The target is a DUF3343 domain-containing protein from Oceanirhabdus, possibly just one domain of the full protein. Its binding site combines a helix with neighboring strands and loops, and the binder is a nanobody.

Target sequence: MDKIYLITFKNTHDAIKGESIANKKNVKVRVMPTPTKITKSCGISLEMNHENMLILKEEIKKEKMNINNIYLIKNGEYISSEIDNI

Starting nanobody: EVQLVESGGGLVQPGGSLRLSCAASGYTNSNYDAGWYRQAPGKGREFVAAIISDGGTIYADSVKGRFTISRDNSKNTVYLQMNSLRAEDTAVYYCAAERYDDDEEPYWGQGTQVTVSS

Structure prediction before any mutation:
């Protein structure tokens, strides 16, 4: 089973740029409301599988994509993940 | 004082269309990002679509291709065109506005009910 990741953003501008980068890299993402388990703020998030997360990891490390947090989705729970451990 | 007033909600059959409006006062659209959010009974308020001050847009995956956010600066109004409506789109729809320079508390309208039912 593929691992599923969620990338969160601090603001709408960053989320729009993140989605644009994913599209440019042909990375399949789903734009999702940030789950209320993570934040009570109405946030914007990108959900993707492990292969696609690895592609975006490179863009994040190059500072081309500005994100807030990364979570691994496991059994309905959101586990904070450090980018270097992905 | 920033005020947001939503309108355009109603009862519609599946496959139908509605256009929501969010009239704003106390700011201009060029200084604020705007968004549409929705809340179904028993659920949290969730992101639907947003438009930033320079015209960039983003849509939740569940509405992409069916909903279009836009704005008319001459009327200081943000719109949500909703096509191909489904039962799961039933919710109270809220307009929100925020300054992009890190104001954590957005302004919210009172909401407009959208009901999709056969």
């Amino acid at each position: 089973m593929d691992k599923i990741y969620l990338i969160t953003f601090k603001n709408t501008h960053d989320a729009i740029k993140g989605e644009s980068i994913a599209n440019k890299k042909n990375v399949k993402v789903r734009v999702m409301p940030t789950p209320t388990k993570i934040t009570k703020s109405c946030g914007i998030s990108l959900e993707m599988n492990h292969e696609n997360m690895l592609i975006l990891k490179e863009e994040i490390k190059k500072e081309k994509m500005n994100i807030n947090n990364i979570y691994l989705i496991k059994n309905g729970e959101y586990i904070s993940s450090e980018i270097d451990n992905i | 004082e920033v005020q947001l007033v939503e309108s355009g909600g109603g009862l519609v059959q599946p496959g139908g269309s509605l256009r929501l409006s969010c009239a704003a006062s106390g700011y201009t659209n060029s200084n604020y990002d705007a968004g549409w959010y929705r809340q179904a009974p028993g659920k949290g308020r969730e992101f639907v679509a947003a438009i930033i001050s320079d015209g960039g847009t983003i849509y939740a995956d569940s509405v992409k291709g069916r909903f279009t956010i836009s704005r008319d600066n001459s009327k200081n109004t943000v719109y949500l065109q909703m096509n191909s409506l489904r039962a799961e789109d039933t919710a109270v729809y809220y307009c929100a506005a925020e300054r992009y320079d890190d104001d954590e508390e957005p302004y919210w309208g009172q909401g407009t009910q959208v009901t999709v039912s056969s």

Nothing here is measured: structures and binding effects alike are computational predictions. Residues are numbered sequentially along each chain, without an antibody numbering scheme. Each design mutates the best so far, the incumbent, and is compared with it.

## Design 1: Tyr100Phe

Tyr100, in the nanobody's third binding loop (CDR3), rests against target His13. Should we worry that Tyr100Phe might hurt binding?

Result: Yes, binding is predicted to worsen. Phenylalanine still meets His13, so the contacts don't explain the loss, though the missing hydroxyl suggests that polarity matters here.

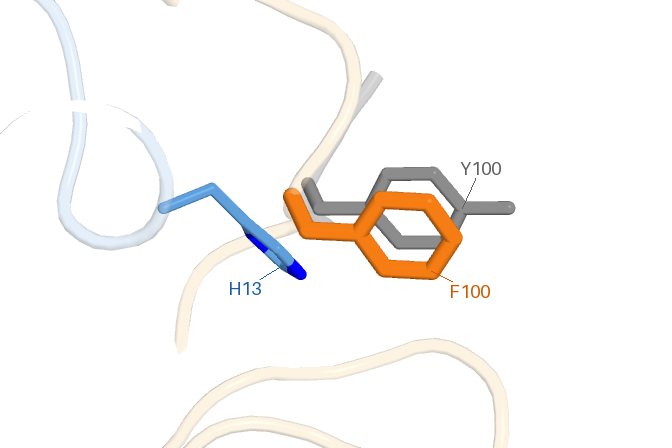
Tyr100Phe beside target His13, with the old side chain gray, the new one orange and the target blue. Throughout, dashed lines are the polar contacts of just the one model drawn; the discussion ignores those that don't recur across predictions.

## Design 2: Tyr100Gln

Glutamine replaces the same ring against target His13 with a flexible amide. True or false: Tyr100Gln makes a weaker binder.

Result: False; predicted binding barely shifts, and Tyr100 stays. Glutamine only grazes His13. Binder Glu98 gains a hydrogen bond to target Thr12 while binder Ile52 loses contact with it, so the changes may cancel.

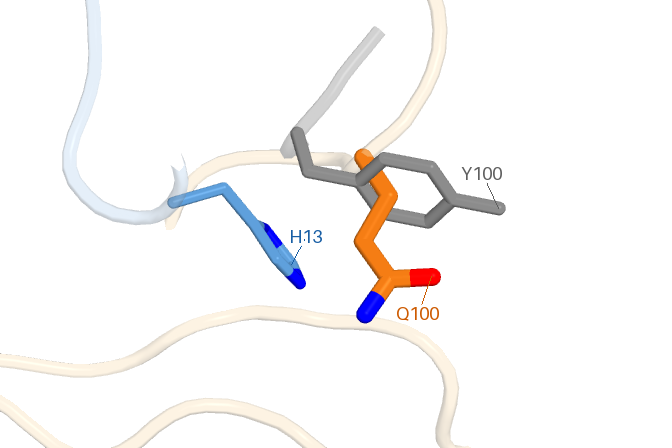
Tyr100Gln with target His13.

## Design 3: Tyr59His

Tyr59, in the binder's CDR2, just brushes target Val31. True or false: Tyr59His would boost affinity.

Result: True, predicted affinity goes up, making this the incumbent. The smaller histidine touches Val31 just as lightly, leaving the gain unexplained by contacts.

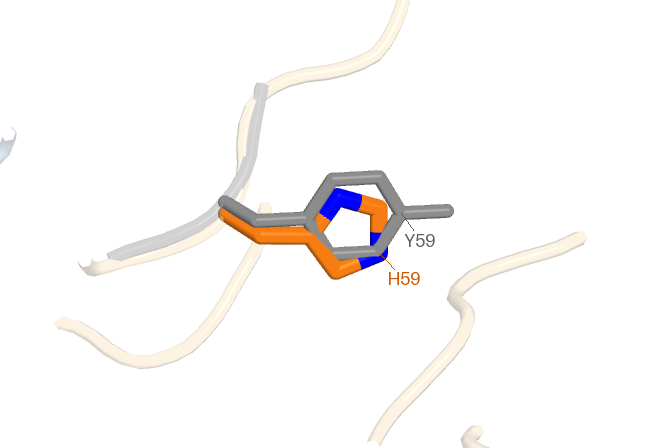
Tyr59His, with no target residue close enough to draw.

## Design 4: Glu105Trp

Glu105, in CDR3, makes no lasting contact with the target. Gain, loss or no change from Glu105Trp?

Result: A predicted loss. Tryptophan finds no steady partner either. Trading a charge for a large hydrophobic ring may be costly when nothing buries it.

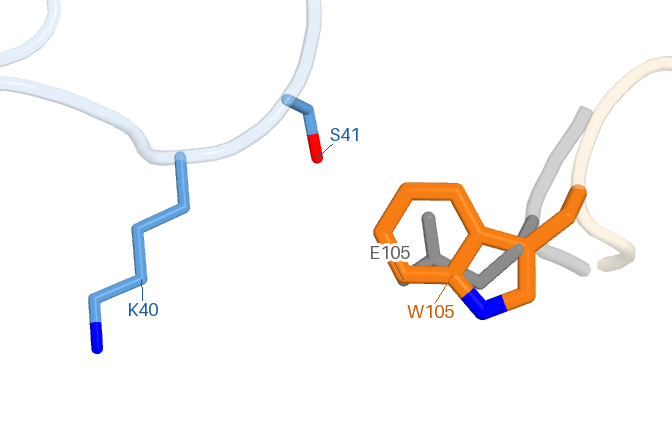
Glu105Trp with target Lys40 and Ser41.

## Design 5: Ile58Leu

Ile58, in CDR2, nestles among target Ala15, Ile16, Glu19, Val31 and Ile44. Is there reason to fear that Ile58Leu harms binding?

Result: Yes, binding is predicted to worsen sharply, and the nanobody can no longer be placed reliably. Leucine is the same size but branches differently, which suggests that this largely hydrophobic pocket selects for shape.

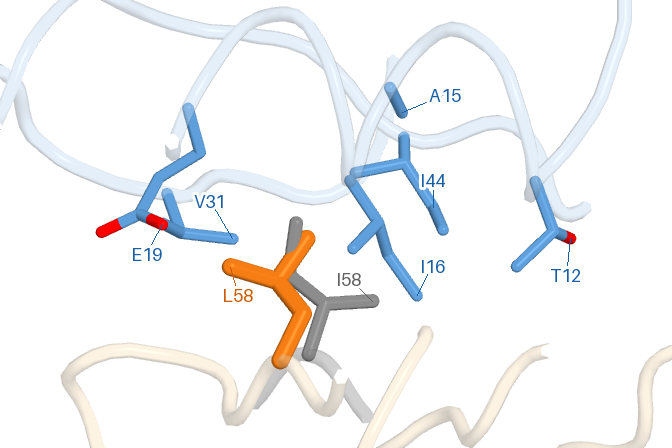
Ile58Leu with target Thr12, Ala15, Ile16, Glu19, Val31 and Ile44.

## Design 6: Ile52Asn

Ile52, also in CDR2, lies against Thr12, His13 and Ile16 on the target helix. True or false: Ile52Asn weakens binding.

Result: False, it is predicted to bind more strongly, and Asn52 joins His59 in the incumbent. Asparagine keeps only the Ile16 contact. Binder Asp33 trades its hydrogen bond to His13 for contact with Thr12, and binder Glu98 gains a hydrogen bond to Thr12's backbone. A smaller, polar residue may let these neighbors settle against the helix.

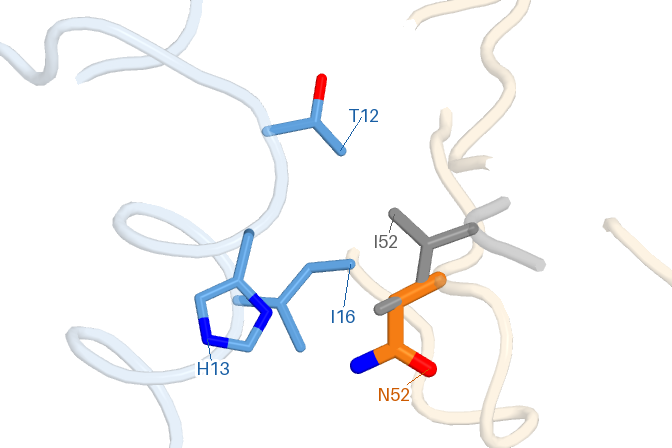
Ile52Asn with target Thr12, His13 and Ile16.

## Design 7: Tyr100Gln

In this incumbent, binder Tyr100 still leans on target His13. True or false: Tyr100Gln would now raise affinity.

Result: False; computed affinity stays level, and tyrosine is kept. Glutamine hardly reaches His13, and binder Glu98 loses its bond to the backbone of target Thr12, apparently at little cost.

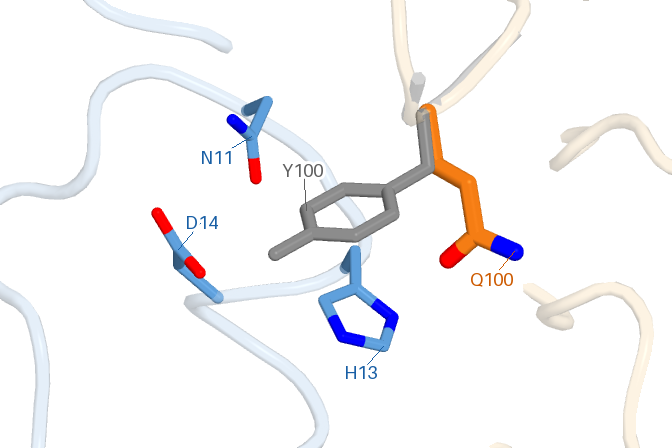
Tyr100Gln with target Asn11, His13 and Asp14.

## Design 8: Asn52Phe

Binder Asn52 sits against target Ile16. Gain, loss or no change from Asn52Phe?

Result: A large predicted loss, with no dependable bound arrangement. The ring is probably too bulky for the space beside the helix.

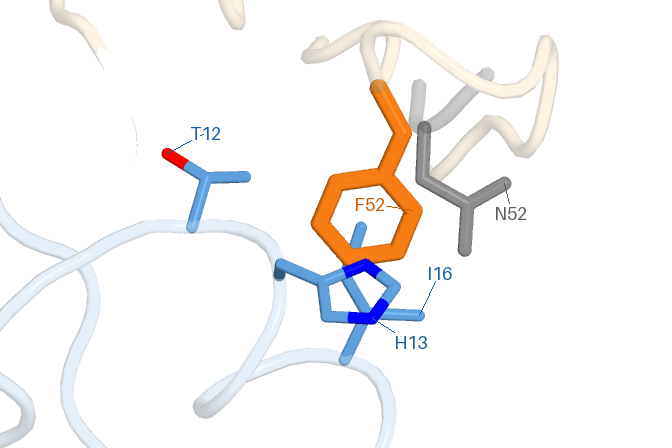
Asn52Phe with target Thr12, His13 and Ile16.

## Design 9: Glu98His

Glu98, in CDR3, hydrogen-bonds to both the backbone and side chain of target Thr12. Should we worry about Glu98His?

Result: Yes, predicted binding is far worse. Histidine merely skims Thr12, and both bonds vanish. It likely cannot stand in for a carboxylate, whose two oxygens and negative charge suit the start of a helix.

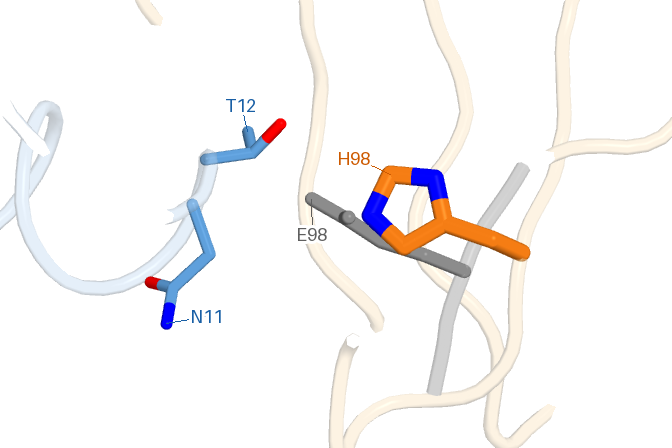
Glu98His with target Asn11 and Thr12.

## Design 10: Glu98Thr

Threonine puts a short, neutral side chain where binder Glu98 bonds to target Thr12. True or false: Glu98Thr makes a weaker binder.

Result: True, it is predicted to be much weaker. Threonine makes no steady target contact, probably for lack of reach. Binder Ala50 now meets Thr12, but binder Tyr100 loses target His13.

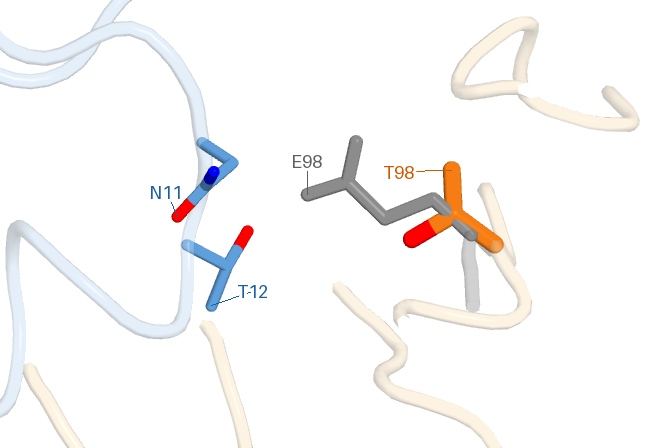
Glu98Thr with target Asn11 and Thr12.

## Design 11: Asp101Tyr

Asp101, in CDR3, has no consistent partner on the target. True or false: Asp101Tyr would boost affinity.

Result: True, modelled affinity rises, and Tyr101 enters the incumbent. It has no steady target contact either, but neighboring Tyr100 now also touches target Asn11. The benefit may be indirect, through the loop's shape or charge.

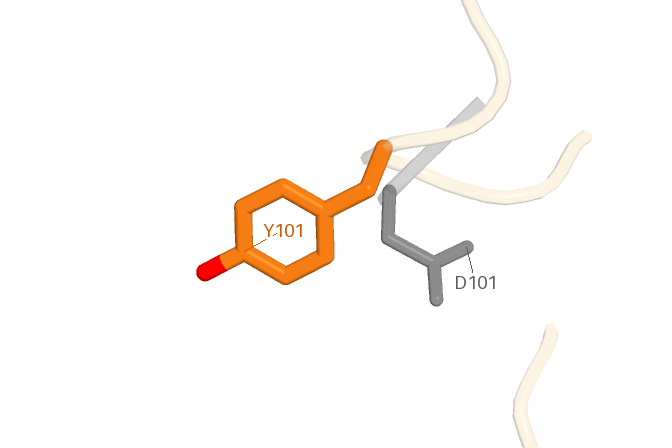
Asp101Tyr, with no target residue near enough to show.

## Design 12: Ile51Pro

Ile51, in CDR2, makes only glancing contact with target Ile16. Gain, loss or no change from Ile51Pro?

Result: A large predicted loss, and the bound position becomes uncertain. Proline restricts the backbone and removes its amide hydrogen, which may distort the segment carrying binder Asn52 and Ile58.

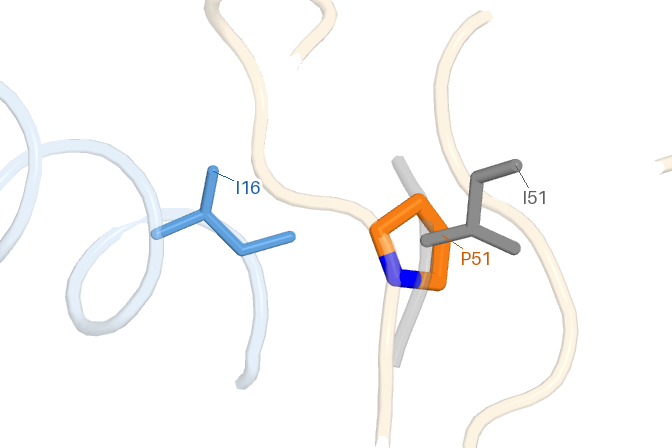
Ile51Pro laid onto the earlier design's pose, with target Ile16.

## Design 13: Asn52Ile

Binder Asn52 touches target Ile16, and this mutation restores the starting residue. Should we be concerned that Asn52Ile might damage binding?

Result: Yes, binding is expected to fall steeply. Isoleucine regains target Thr12 and His13, but binder Asp33 loses its Thr12 contact and binder Glu98 its bond to that residue's backbone. Isoleucine's extra contacts seem to come at its neighbors' expense.

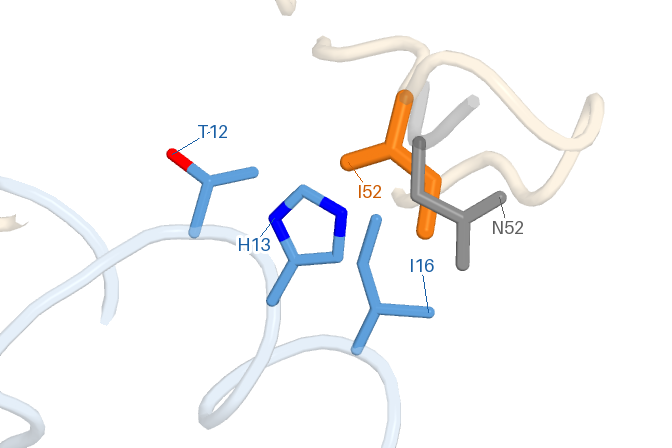
Asn52Ile with target Thr12, His13 and Ile16.

## Design 14: Ile58Ala

Binder Ile58 now fits among target Ile16, Glu19, Val31 and Ile44. True or false: Ile58Ala weakens binding.

Result: True, predicted binding is far weaker. Alanine retains only faint contact with Ile16 and Glu19. Its lone methyl group presumably leaves the pocket underfilled.

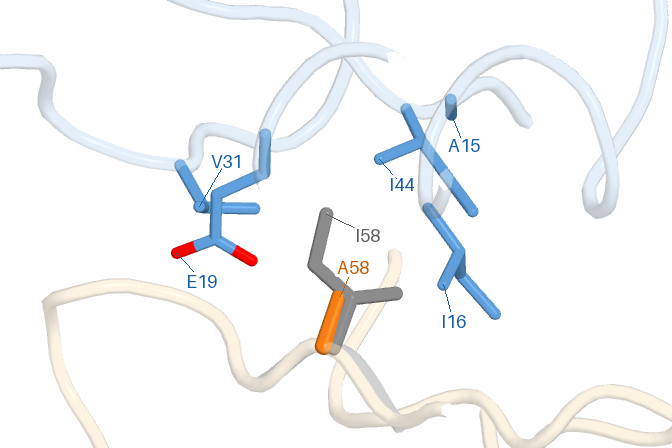
Ile58Ala with target Ala15, Ile16, Glu19, Val31 and Ile44.

## Design 15: Glu98Ser

Serine offers a hydroxyl in place of the binder carboxylate that bonds to target Thr12. True or false: Glu98Ser would improve affinity.

Result: False; predicted affinity goes down. Serine holds no stable target contact, and binder Phe47 loses target Val31. Like threonine, serine seems too short to reach Thr12.

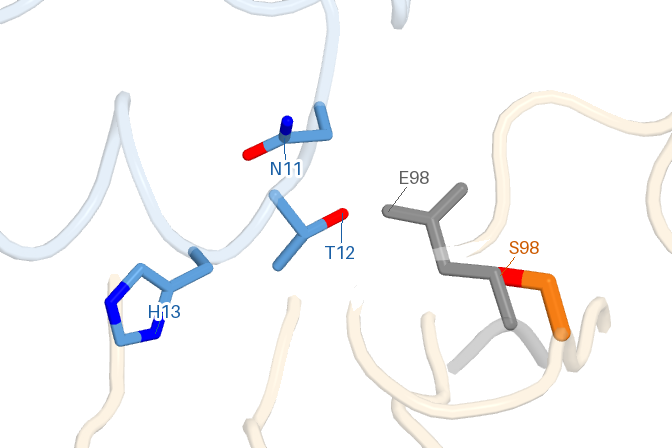
Glu98Ser with target Asn11, Thr12 and His13.

## Design 16: Tyr100Arg

Binder Tyr100 now rests on target Asn11 and His13 and hydrogen-bonds to target Asp14. Gain, loss or no change from Tyr100Arg?

Result: Essentially no predicted change, so the incumbent stands. Arginine gives up Asn11 and Asp14 but lies against His13 and hydrogen-bonds to it, which may compensate.

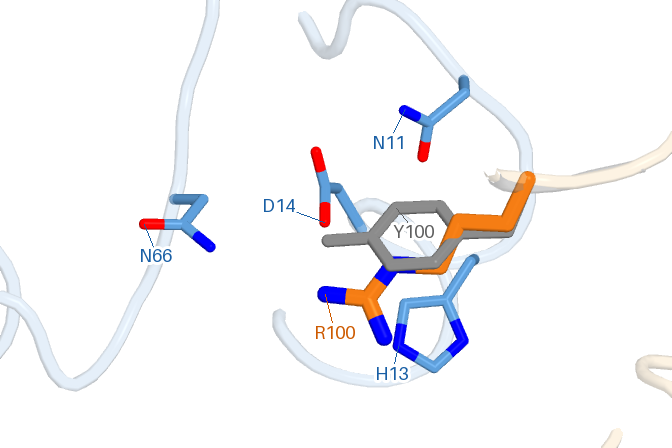
Tyr100Arg with target Asn11, His13, Asp14 and Asn66.

## What this target wants

The best design carries Ile52Asn/Tyr59His/Asp101Tyr. It is predicted to bind far better than the starting nanobody, with a confidently modelled interface.

Final sequence: EVQLVESGGGLVQPGGSLRLSCAASGYTNSNYDAGWYRQAPGKGREFVAAINSDGGTIHADSVKGRFTISRDNSKNTVYLQMNSLRAEDTAVYYCAAERYYDDEEPYWGQGTQVTVSS

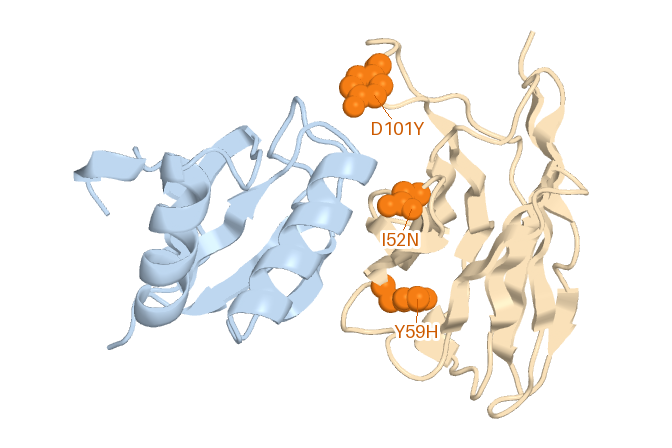
The final complex, with the target pale blue, the binder pale orange and the Ile52Asn/Tyr59His/Asp101Tyr side chains as orange spheres.

The predictions favor two anchors on the binder: isoleucine at 58, filling the pocket between the target's helix and strands, and glutamate at 98, reaching target Thr12. Nearby, they prefer a small, polar asparagine at 52 and a side chain capable of hydrogen bonding at 100, where tyrosine, glutamine and arginine fare similarly. Binder His59 and Tyr101 are also favored despite little or no direct contact.

The nanobody's framework supplies much of the remaining modelled interface, though no mutation tests it. Its Tyr37 hydrogen-bonds to the backbone of target Cys42, its Glu46 meets target Pro33, and its Phe47 covers target Val31, Pro33 and Ile44. Binder Asp61 and Lys64 form salt bridges with target Arg30 and Glu19, respectively.

The predictions argue against reshaping or shrinking binder Ile58, replacing Glu98 with shorter neutral residues, or placing hydrophobic bulk at 52. Proline at 51, phenylalanine at 100 and tryptophan at 105 are also disfavored.